Mutational analysis of a nanobody against a Nitrospira protein

The target is a nucleotidyltransferase domain-containing protein from an unclassified Nitrospira, possibly a single domain of it: MATPVTTTVDRARLTAIADRLRRDYGAARIILFGSAARDMVTAHSDIDLLVIAETRERFYERAASVLRTVRELSYGLPLAPIVLTAKELQARLDRGDQFMAEVVGTGVDL

The starting nanobody, numbered sequentially rather than by an antibody scheme, is: QVQLQESGGGLVQTGGSLRLSCKASGRTFSRYNVAWSRQAPGKQREFVASITASGAFRYYSGSVKGRFTVSRDNAKETVYLQMNDLKPEDSAVYYCAATYTGSGSSSVGGRTYWGRGTQVTVSS

Modelled complex:
């Protein structure tokens, strides 16, 4: 039976996606941010995820790998993953990246 | 719902230390990520430090790393910010914010609750 597609994000479905990323992508943290984290999703909104994981992939290859890993669970959702290693995240915080700081400080852990 | 109470601010000399507390009233704080932010007059609010609900991850801004330590005691429903080697540039109102991390709701959005803030003033 097909899972309904909605613009309102279902927490149970996102939790299943996060569990798959922990298991199969090796994610340490998966953080929902942006409009979905504030329940302000519109028809044009992405579902923004920060995925913190150790990976050797180049930065621009990582989103496709995440999307492939969760394809069966995420069908029809406009996921927009950003993947950083722990070292890359800390480097951004060290140089004062306030956007990334808000994501890790007030984003919704899945 | 959670209501937050910051305490521990005050006047301190350069090089001194303060310990701020953020305490939740009547609710299980252990399901919340907590962040400390600060705002000086005429400046934008800036991130200081954060700690996850479990305590497993802690983050610091570059300006405070090595001098400040965030921690939590979930049995006491309290998050702390230990501030060492304070500088005049650290003078600000410090706010704690708590964001729910629980699962099982039909809504994934989480409300962030903010405290009223506590003033820290570092004199030369």
């Amino acid at each position: 039976m097909a899972t309904p597609v909605t613009t309102t994000v279902d927490r149970a479905r996102l939790t299943a996606i996060a569990d798959r990323l922990r298991r199969d992508y090796g994610a340490a943290r998966i953080i929902l941010f942006g409009s979905a984290a504030r329940d302000m999703v519109t028809a044009h909104s992405d579902i923004d995820l920060l995925v913190i994981a150790e990976t050797r992939e180049r930065f621009y290859e990582r989103a496709a790998s995440v999307l492939r890993t969760v394809r069966e669970l995420s069908y029809g959702l406009p996921l927009a993953p950003i993947v950083l290693t722990a070292k890359e995240l800390q480097a951004r915080l060290d140089r004062g990246d306030q956007f990334m700081a808000e994501v890790v400080g007030t984003g919704v852990d899945l | 719902q959670v209501q937050l109470q910051e305490s521990g601010g005050g006047l301190v000399q350069t090089g001194g230390s303060l310990r701020l507390s953020c305490k939740a009233s009547g609710r299980t704080f252990s399901r919340y990520n907590v962040a400390w932010s600060r705002q000086a007059p005429g400046k934008q609010r800036e991130f200081v430090a954060s700690i996850t609900a479990s305590g497993a991850f802690r983050y610091y801004s570059g300006s405070v790393k090595g001098r400040f330590t965030v921690s939590r005691d979930n049995a006491k429903e309290t998050v702390y910010l230990q501030m060492n080697d304070l500088k005049p540039e650290d003078s600000a109102v410090y706010y704690c914010a708590a964001t729910y991390t629980g699962s099982g709701s039909s809504s994934v959005g989480g409300r962030t609750y903010w405290g009223r803030g506590t003033q820290v003033t570092v004199s030369s």

All structures and binding outcomes described here are computed, and none has been measured.

The first round makes the mutation Ser50→Ile in CDR2, where the serine only grazes target Val104 and Gly105. Predicted affinity goes down. The model cannot place the variant on the target with confidence, perhaps because a branched side chain needs more room than this site offers. The starting design remains the current lead.

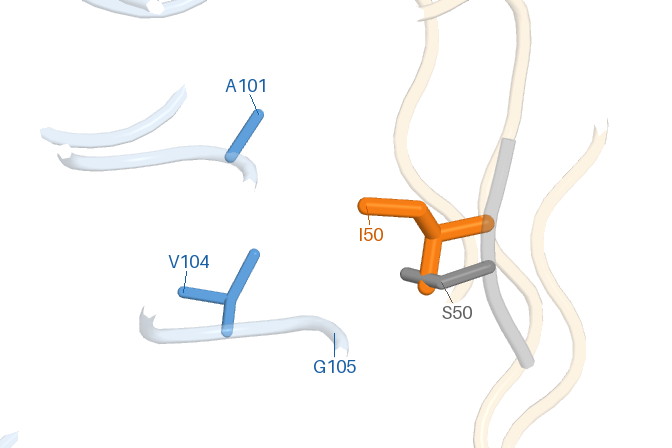
Ser50→Ile near target Ala101, Val104 and Gly105, with the old side chain gray, the new one orange and target residues blue. Dashes in these pictures mark polar contacts in a single prediction; only those that persist from model to model count as bonds in the text.

Val108→Gln alters a CDR3 residue nestled among target Val9, Asp10, Arg11, Leu14 and Leu32. Against the target, the mutation makes for a far worse predicted binder and is dropped. No reliable pose emerges. The site is rich in aliphatic carbon, which probably suits a compact, nonpolar valine better than a longer side chain whose amide needs hydrogen-bond partners.

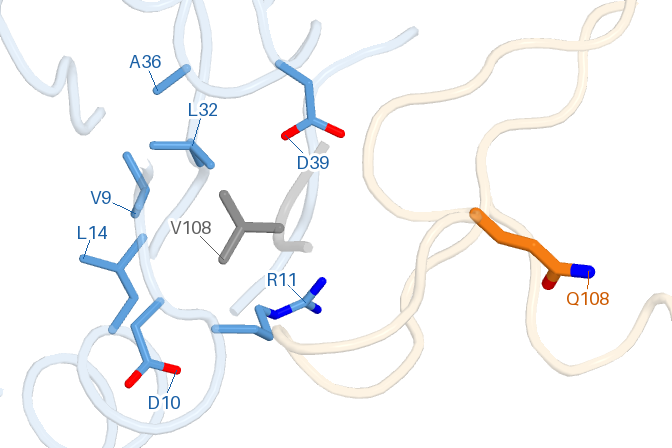
Val108→Gln, laid onto the earlier pose, among target Val9, Asp10, Arg11, Leu14 and Leu32.

The binder's Arg111, also in CDR3, has no consistent contact with the target. Arg111→Pro seems, in the model, to diminish affinity sharply. The pose becomes uncertain, and no direct contact explains why. Proline restricts the backbone and removes its amide hydrogen, so it may distort the adjoining stretch that does touch the target.

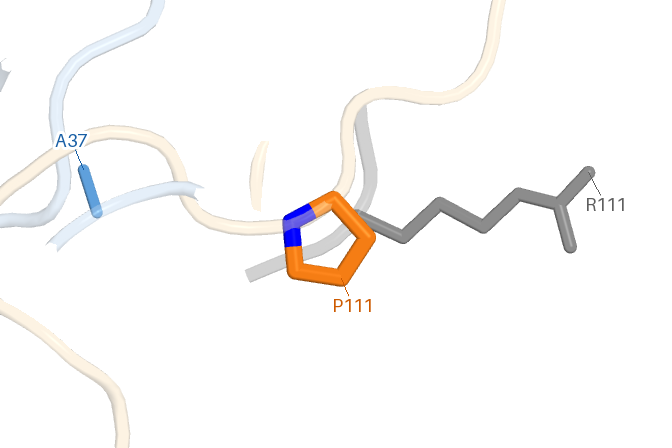
Arg111→Pro, laid onto the earlier pose, near target Ala37.

Gly109→Val replaces a CDR3 glycine whose backbone hydrogen-bonds to target Asp39. Put simply, the binder is predicted to stick about as tightly as before. The valine merely brushes target Ala37 and Asp39. Binder Ser107 loses its hydrogen bond to Asp39 and binder Val108 leaves target Val9, while binder Thr99 gains a bond to the backbone of target Thr106. These changes may roughly cancel, and the current lead keeps its glycine.

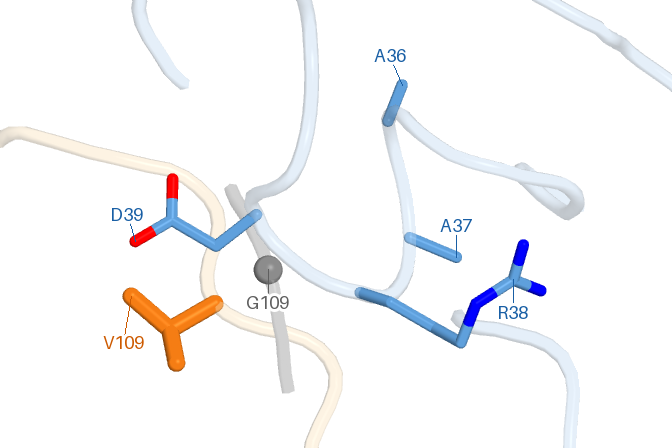
Gly109→Val beside target Ala36, Ala37, Arg38 and Asp39.

The next round tests Tyr100→Trp at a CDR3 position in marginal contact with the target's Val108. Predicted affinity stays flat, and the mutation is not kept. Tryptophan makes the same faint contact, so its larger ring apparently finds no further surface to cover.

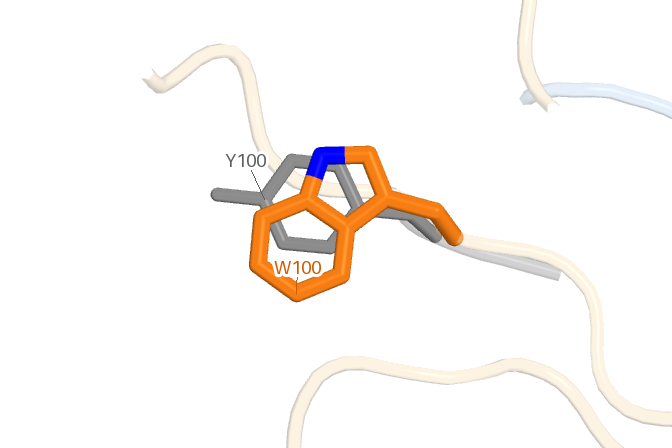
Tyr100→Trp, with no target residue close enough to be drawn.

Gly110 of CDR3 shares a backbone-to-backbone hydrogen bond with target Ala37. Against this target, Gly110→Val makes for a worse binder in the prediction. The complex is no longer modelled with confidence. Such a bond requires the main chains to approach closely, which the bulk and narrower backbone preferences of valine may prevent.

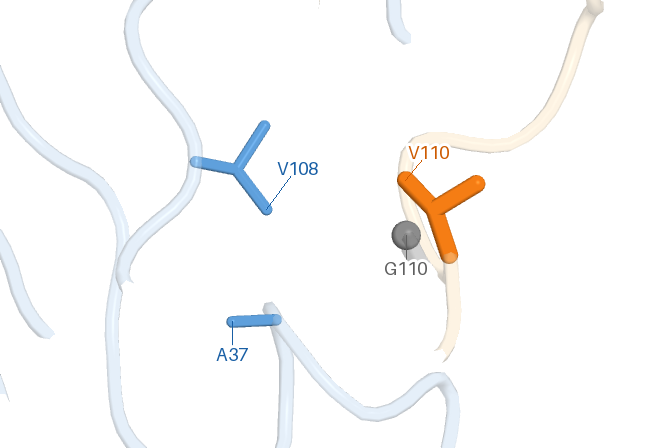
Gly110→Val near target Ala37 and Val108.

Ser107→Arg changes the CDR3 serine that hydrogen-bonds to target Asp39. The mutation seems to enhance predicted affinity. Arginine lies against Asp39 and forms a salt bridge with it, and the pairing of opposite charges, together with the added contact surface, is the likely benefit. This variant becomes the current lead.

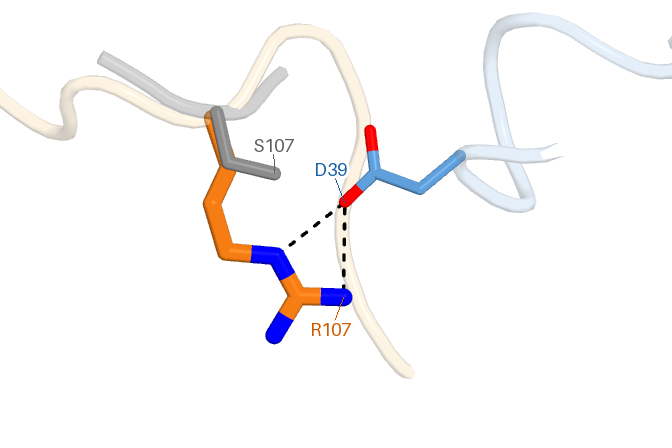
Ser107→Arg beside target Asp39.

In CDR2, Phe57 rests on Ala28 and Arg29 in a strand of the target. Put simply, Phe57→Gly is expected to make the binder stick less tightly. Glycine holds no lasting contact, and framework Phe47 also loses its packing against target Val104. The ring presumably supplies useful coverage of the strand, and it is retained.

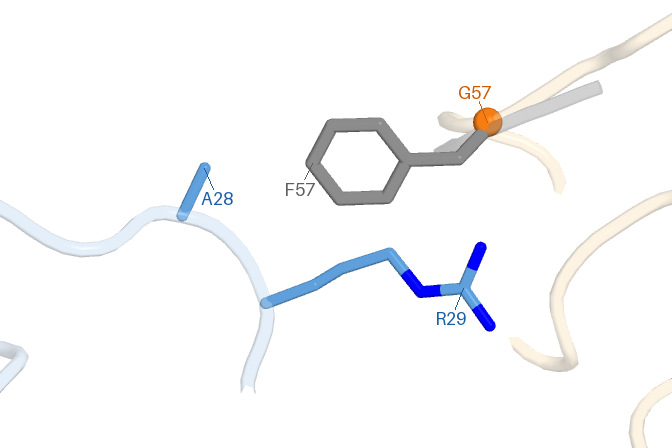
Phe57→Gly beside target Ala28 and Arg29.

Arg107→Ala removes the binder side chain that packs and pairs with target Asp39. Computed affinity falls. Alanine only skims target Arg11 and Asp39, having neither the reach nor the charge for a salt bridge, which supports the view that this interaction matters.

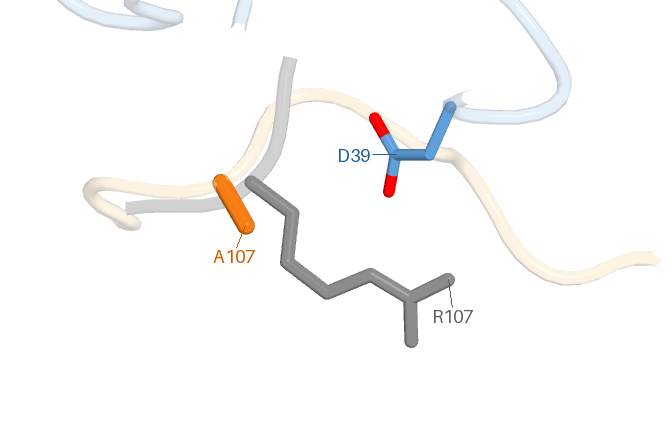
Arg107→Ala beside target Asp39.

Ser103→Lys introduces a positive charge at a CDR3 position with no stable target contact. Against the target, it makes for an essentially unchanged predicted binder. The lysine forms a salt bridge with target Asp19 but also comes near the positive target Arg22, and binder Thr101 loses its backbone hydrogen bond to target Arg11. The new attraction is plausibly offset by these costs, and the mutation is set aside.

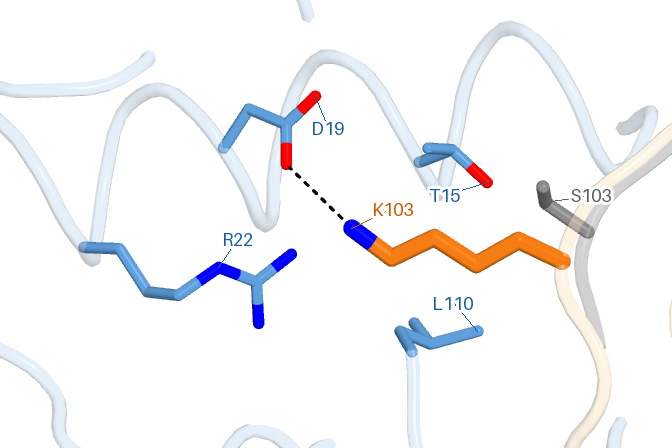
Ser103→Lys near target Thr15, Asp19, Arg22 and Leu110.

Phe57→Trp enlarges the binder ring that lies on target Ala28 and Arg29. In the model, this seems to diminish affinity. Tryptophan covers the same residues, while binder Tyr59 gains contact with target Val104 and binder Thr101 loses contact with target Asp109. The contacts do not clearly account for the decline, although a larger ring may shift how the binder sits.

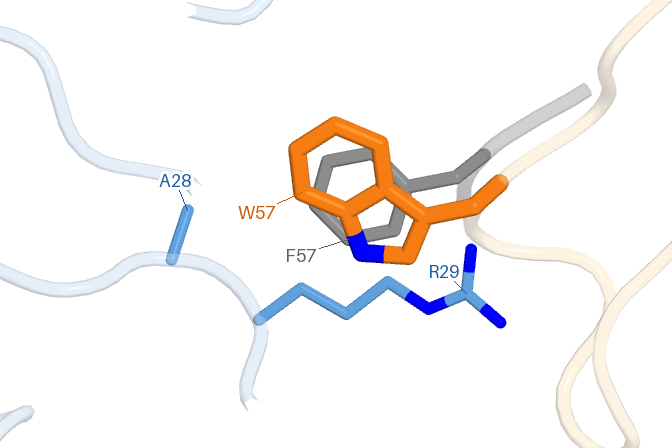
Phe57→Trp beside target Ala28 and Arg29.

Tyr59 of CDR2 hydrogen-bonds to target Arg29 and packs against Leu89 and Leu93 of a target helix. Put simply, Tyr59→Gly is predicted to make the binder stick far less tightly. No dependable pose remains, probably because a polar anchor and a hydrophobic contact are removed at once.

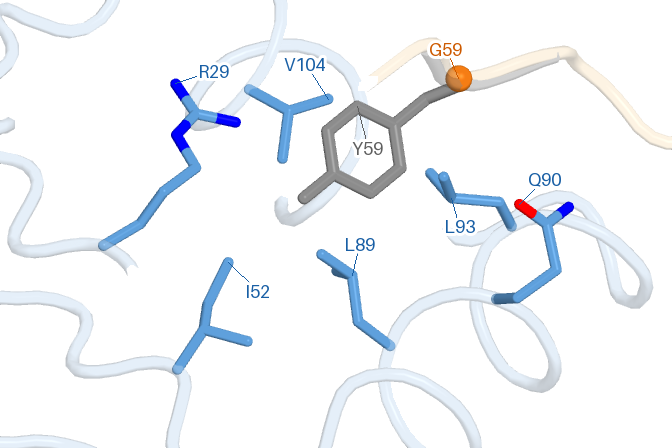
Tyr59→Gly, laid onto the earlier pose, near target Arg29, Leu89, Leu93 and Val104.

Tyr59→Trp substitutes another aromatic residue for the same tyrosine, between target Arg29 and the leucines. Predicted affinity drops steeply, and the binder again cannot be placed reliably. Tryptophan is wider and lacks the hydroxyl. Taken with the glycine result, this suggests that the site depends on the particular shape and hydrogen bonding of tyrosine.

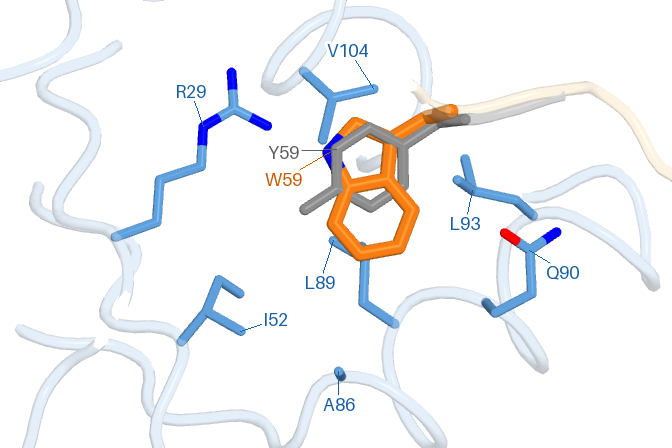
Tyr59→Trp near target Arg29, Leu89, Leu93 and Val104.

Phe57→Ile puts an aliphatic side chain in place of the binder ring over target Ala28 and Arg29. Against the target, the result is a worse predicted binder. Isoleucine still meets Arg29 but no longer Ala28. Since glycine and tryptophan also fall short, a flat ring of moderate size appears to fit this surface best.

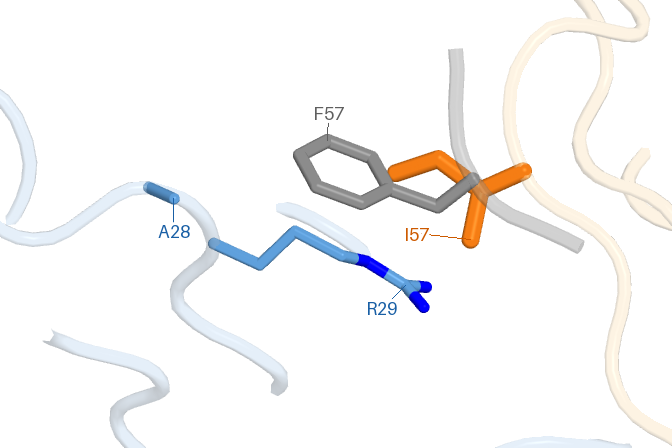
Phe57→Ile beside target Ala28 and Arg29.

Thr52, in CDR2, makes only light contact with target Arg29 in the current lead. Thr52→Trp seems to diminish modelled affinity greatly. The variant has no well-defined pose. A bulky ring may crowd Arg29, on which binder Phe57 and Tyr59 also rely, so a light contact need not imply spare room.

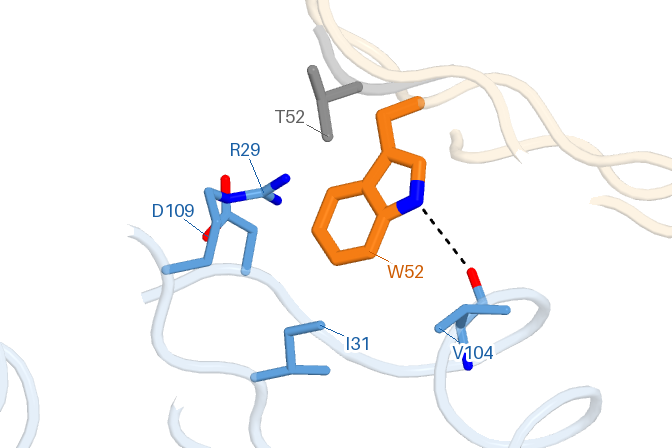
Thr52→Trp near target Arg29, Ile31, Val104 and Asp109.

Arg107→Asn exchanges the binder's salt-bridge partner for target Asp39 for a neutral amide. Put simply, the binder is expected to hold the target less tightly. Asparagine still packs against Asp39 and hydrogen-bonds to it, though binder Phe47 loses contact with target Val104. Serine, alanine and asparagine all trail arginine here, which points to its charge, perhaps aided by its length.

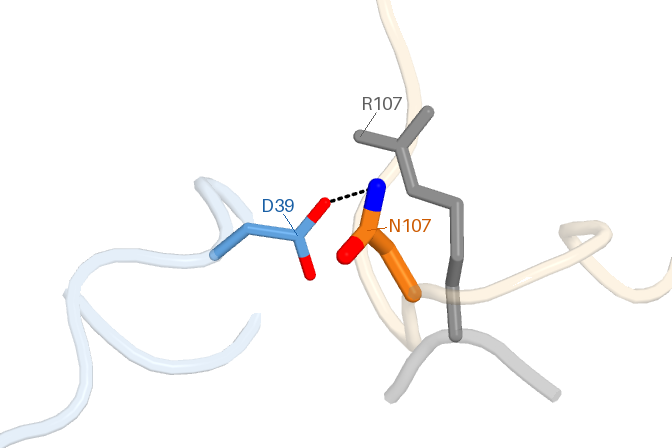
Arg107→Asn beside target Asp39.

Gly109→His revisits the binder glycine whose backbone bonds to target Asp39. Predicted affinity goes down. Histidine only grazes target Ala37 and Asp39, and the surrounding contacts rearrange. Binder Tyr59 reaches target Val104 as Phe47 leaves it, binder Ser106 forms a backbone bond with target Arg11, and binder Arg107 meets target Thr8, but binder Val108 loses target Val9 and Asp10. Valine at position 109 gave up the same Asp39 bond without a net penalty, so the likelier cause is that the larger histidine further unseats binder Val108.

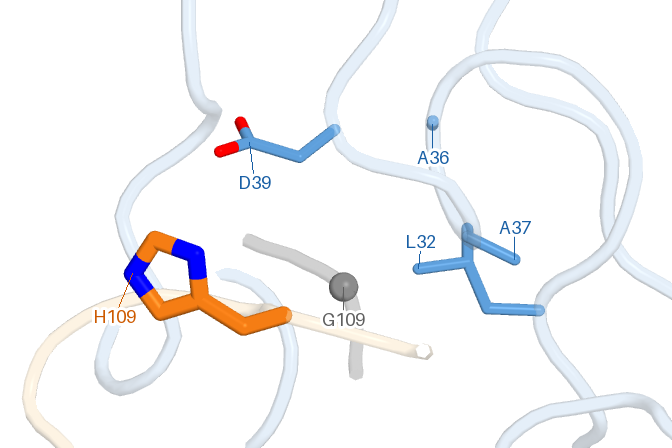
Gly109→His near target Leu32, Ala36, Ala37 and Asp39.

Asn33 in CDR1 hydrogen-bonds to target Asp109. Against the target, Asn33→His makes for a much worse predicted binder, and the current lead stands. The model finds no convincing pose. Histidine can also donate a hydrogen bond, but its rigid ring may be too large or wrongly oriented to replace the amide.

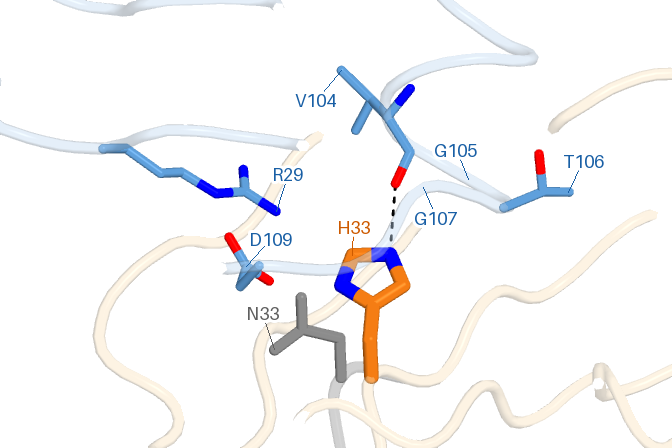
Asn33→His near target Arg29, Val104, Gly105 and Asp109.

Thr101→Gln alters a CDR3 residue that packs on target Asp109 and bonds through its backbone to target Arg11. The mutation seems to enhance computed affinity. In place of those contacts, glutamine hydrogen-bonds to the backbone of target Gly107 and Asp109, probably because its longer side chain brings an amide within reach of that loop. Elsewhere, binder Phe47 gains a backbone bond to target Gln98 and leaves target Val104, which binder Tyr59 now touches, while binder Val108 gains contact with target Leu32. The variant becomes the current lead.

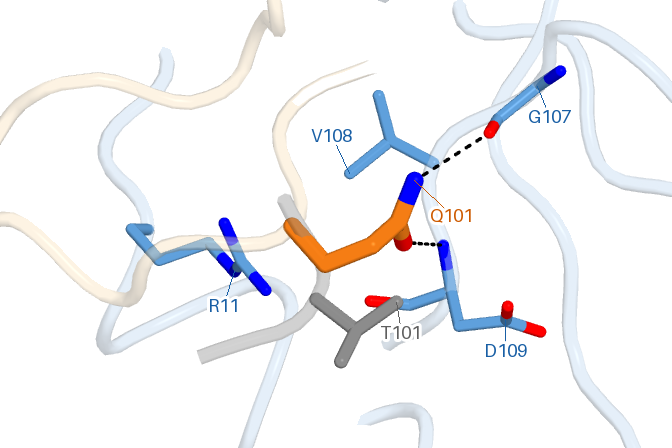
Thr101→Gln near target Arg11, Gly107, Val108 and Asp109.

The best design overall carries Ser107→Arg and Thr101→Gln. It is predicted to bind far better than the starting nanobody, although its modelled interface is only moderately confident.

Its sequence is: QVQLQESGGGLVQTGGSLRLSCKASGRTFSRYNVAWSRQAPGKQREFVASITASGAFRYYSGSVKGRFTVSRDNAKETVYLQMNDLKPEDSAVYYCAATYQGSGSSRVGGRTYWGRGTQVTVSS

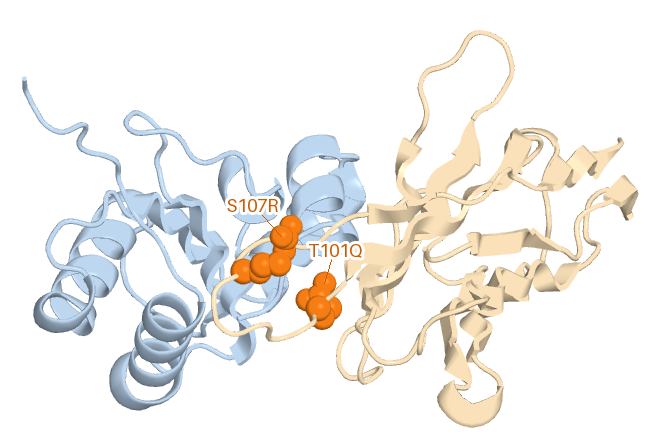
The final complex, with the target pale blue, the binder pale orange and the side chains that differ from the start as orange spheres.

The predictions favor a binder whose CDR3 offers a compact hydrophobic valine at position 108 to the site around target Leu14 and Leu32, a long, positive arginine at 107 to target Asp39, and a glutamine amide at 101 to the backbone of target Gly107 and Asp109. Glycine is preferred at binder position 110, while 109 tolerates valine but fares worse with histidine. Outside CDR3, they favor Asn33 against target Asp109, Phe57 over target Arg29, and Tyr59 linking that arginine to target Leu89 and Leu93. Framework contacts, including the salt bridge from binder Lys65 to target Asp94, appear in the model but are untested by mutation.

The predictions disfavor added bulk at binder positions 33, 50, 52 and 110, a polar amide at 108, proline at 111, a short neutral residue at 107, and the smaller or larger replacements tried for Phe57 and Tyr59. A larger ring at 100 or a lysine at 103 brings no predicted gain.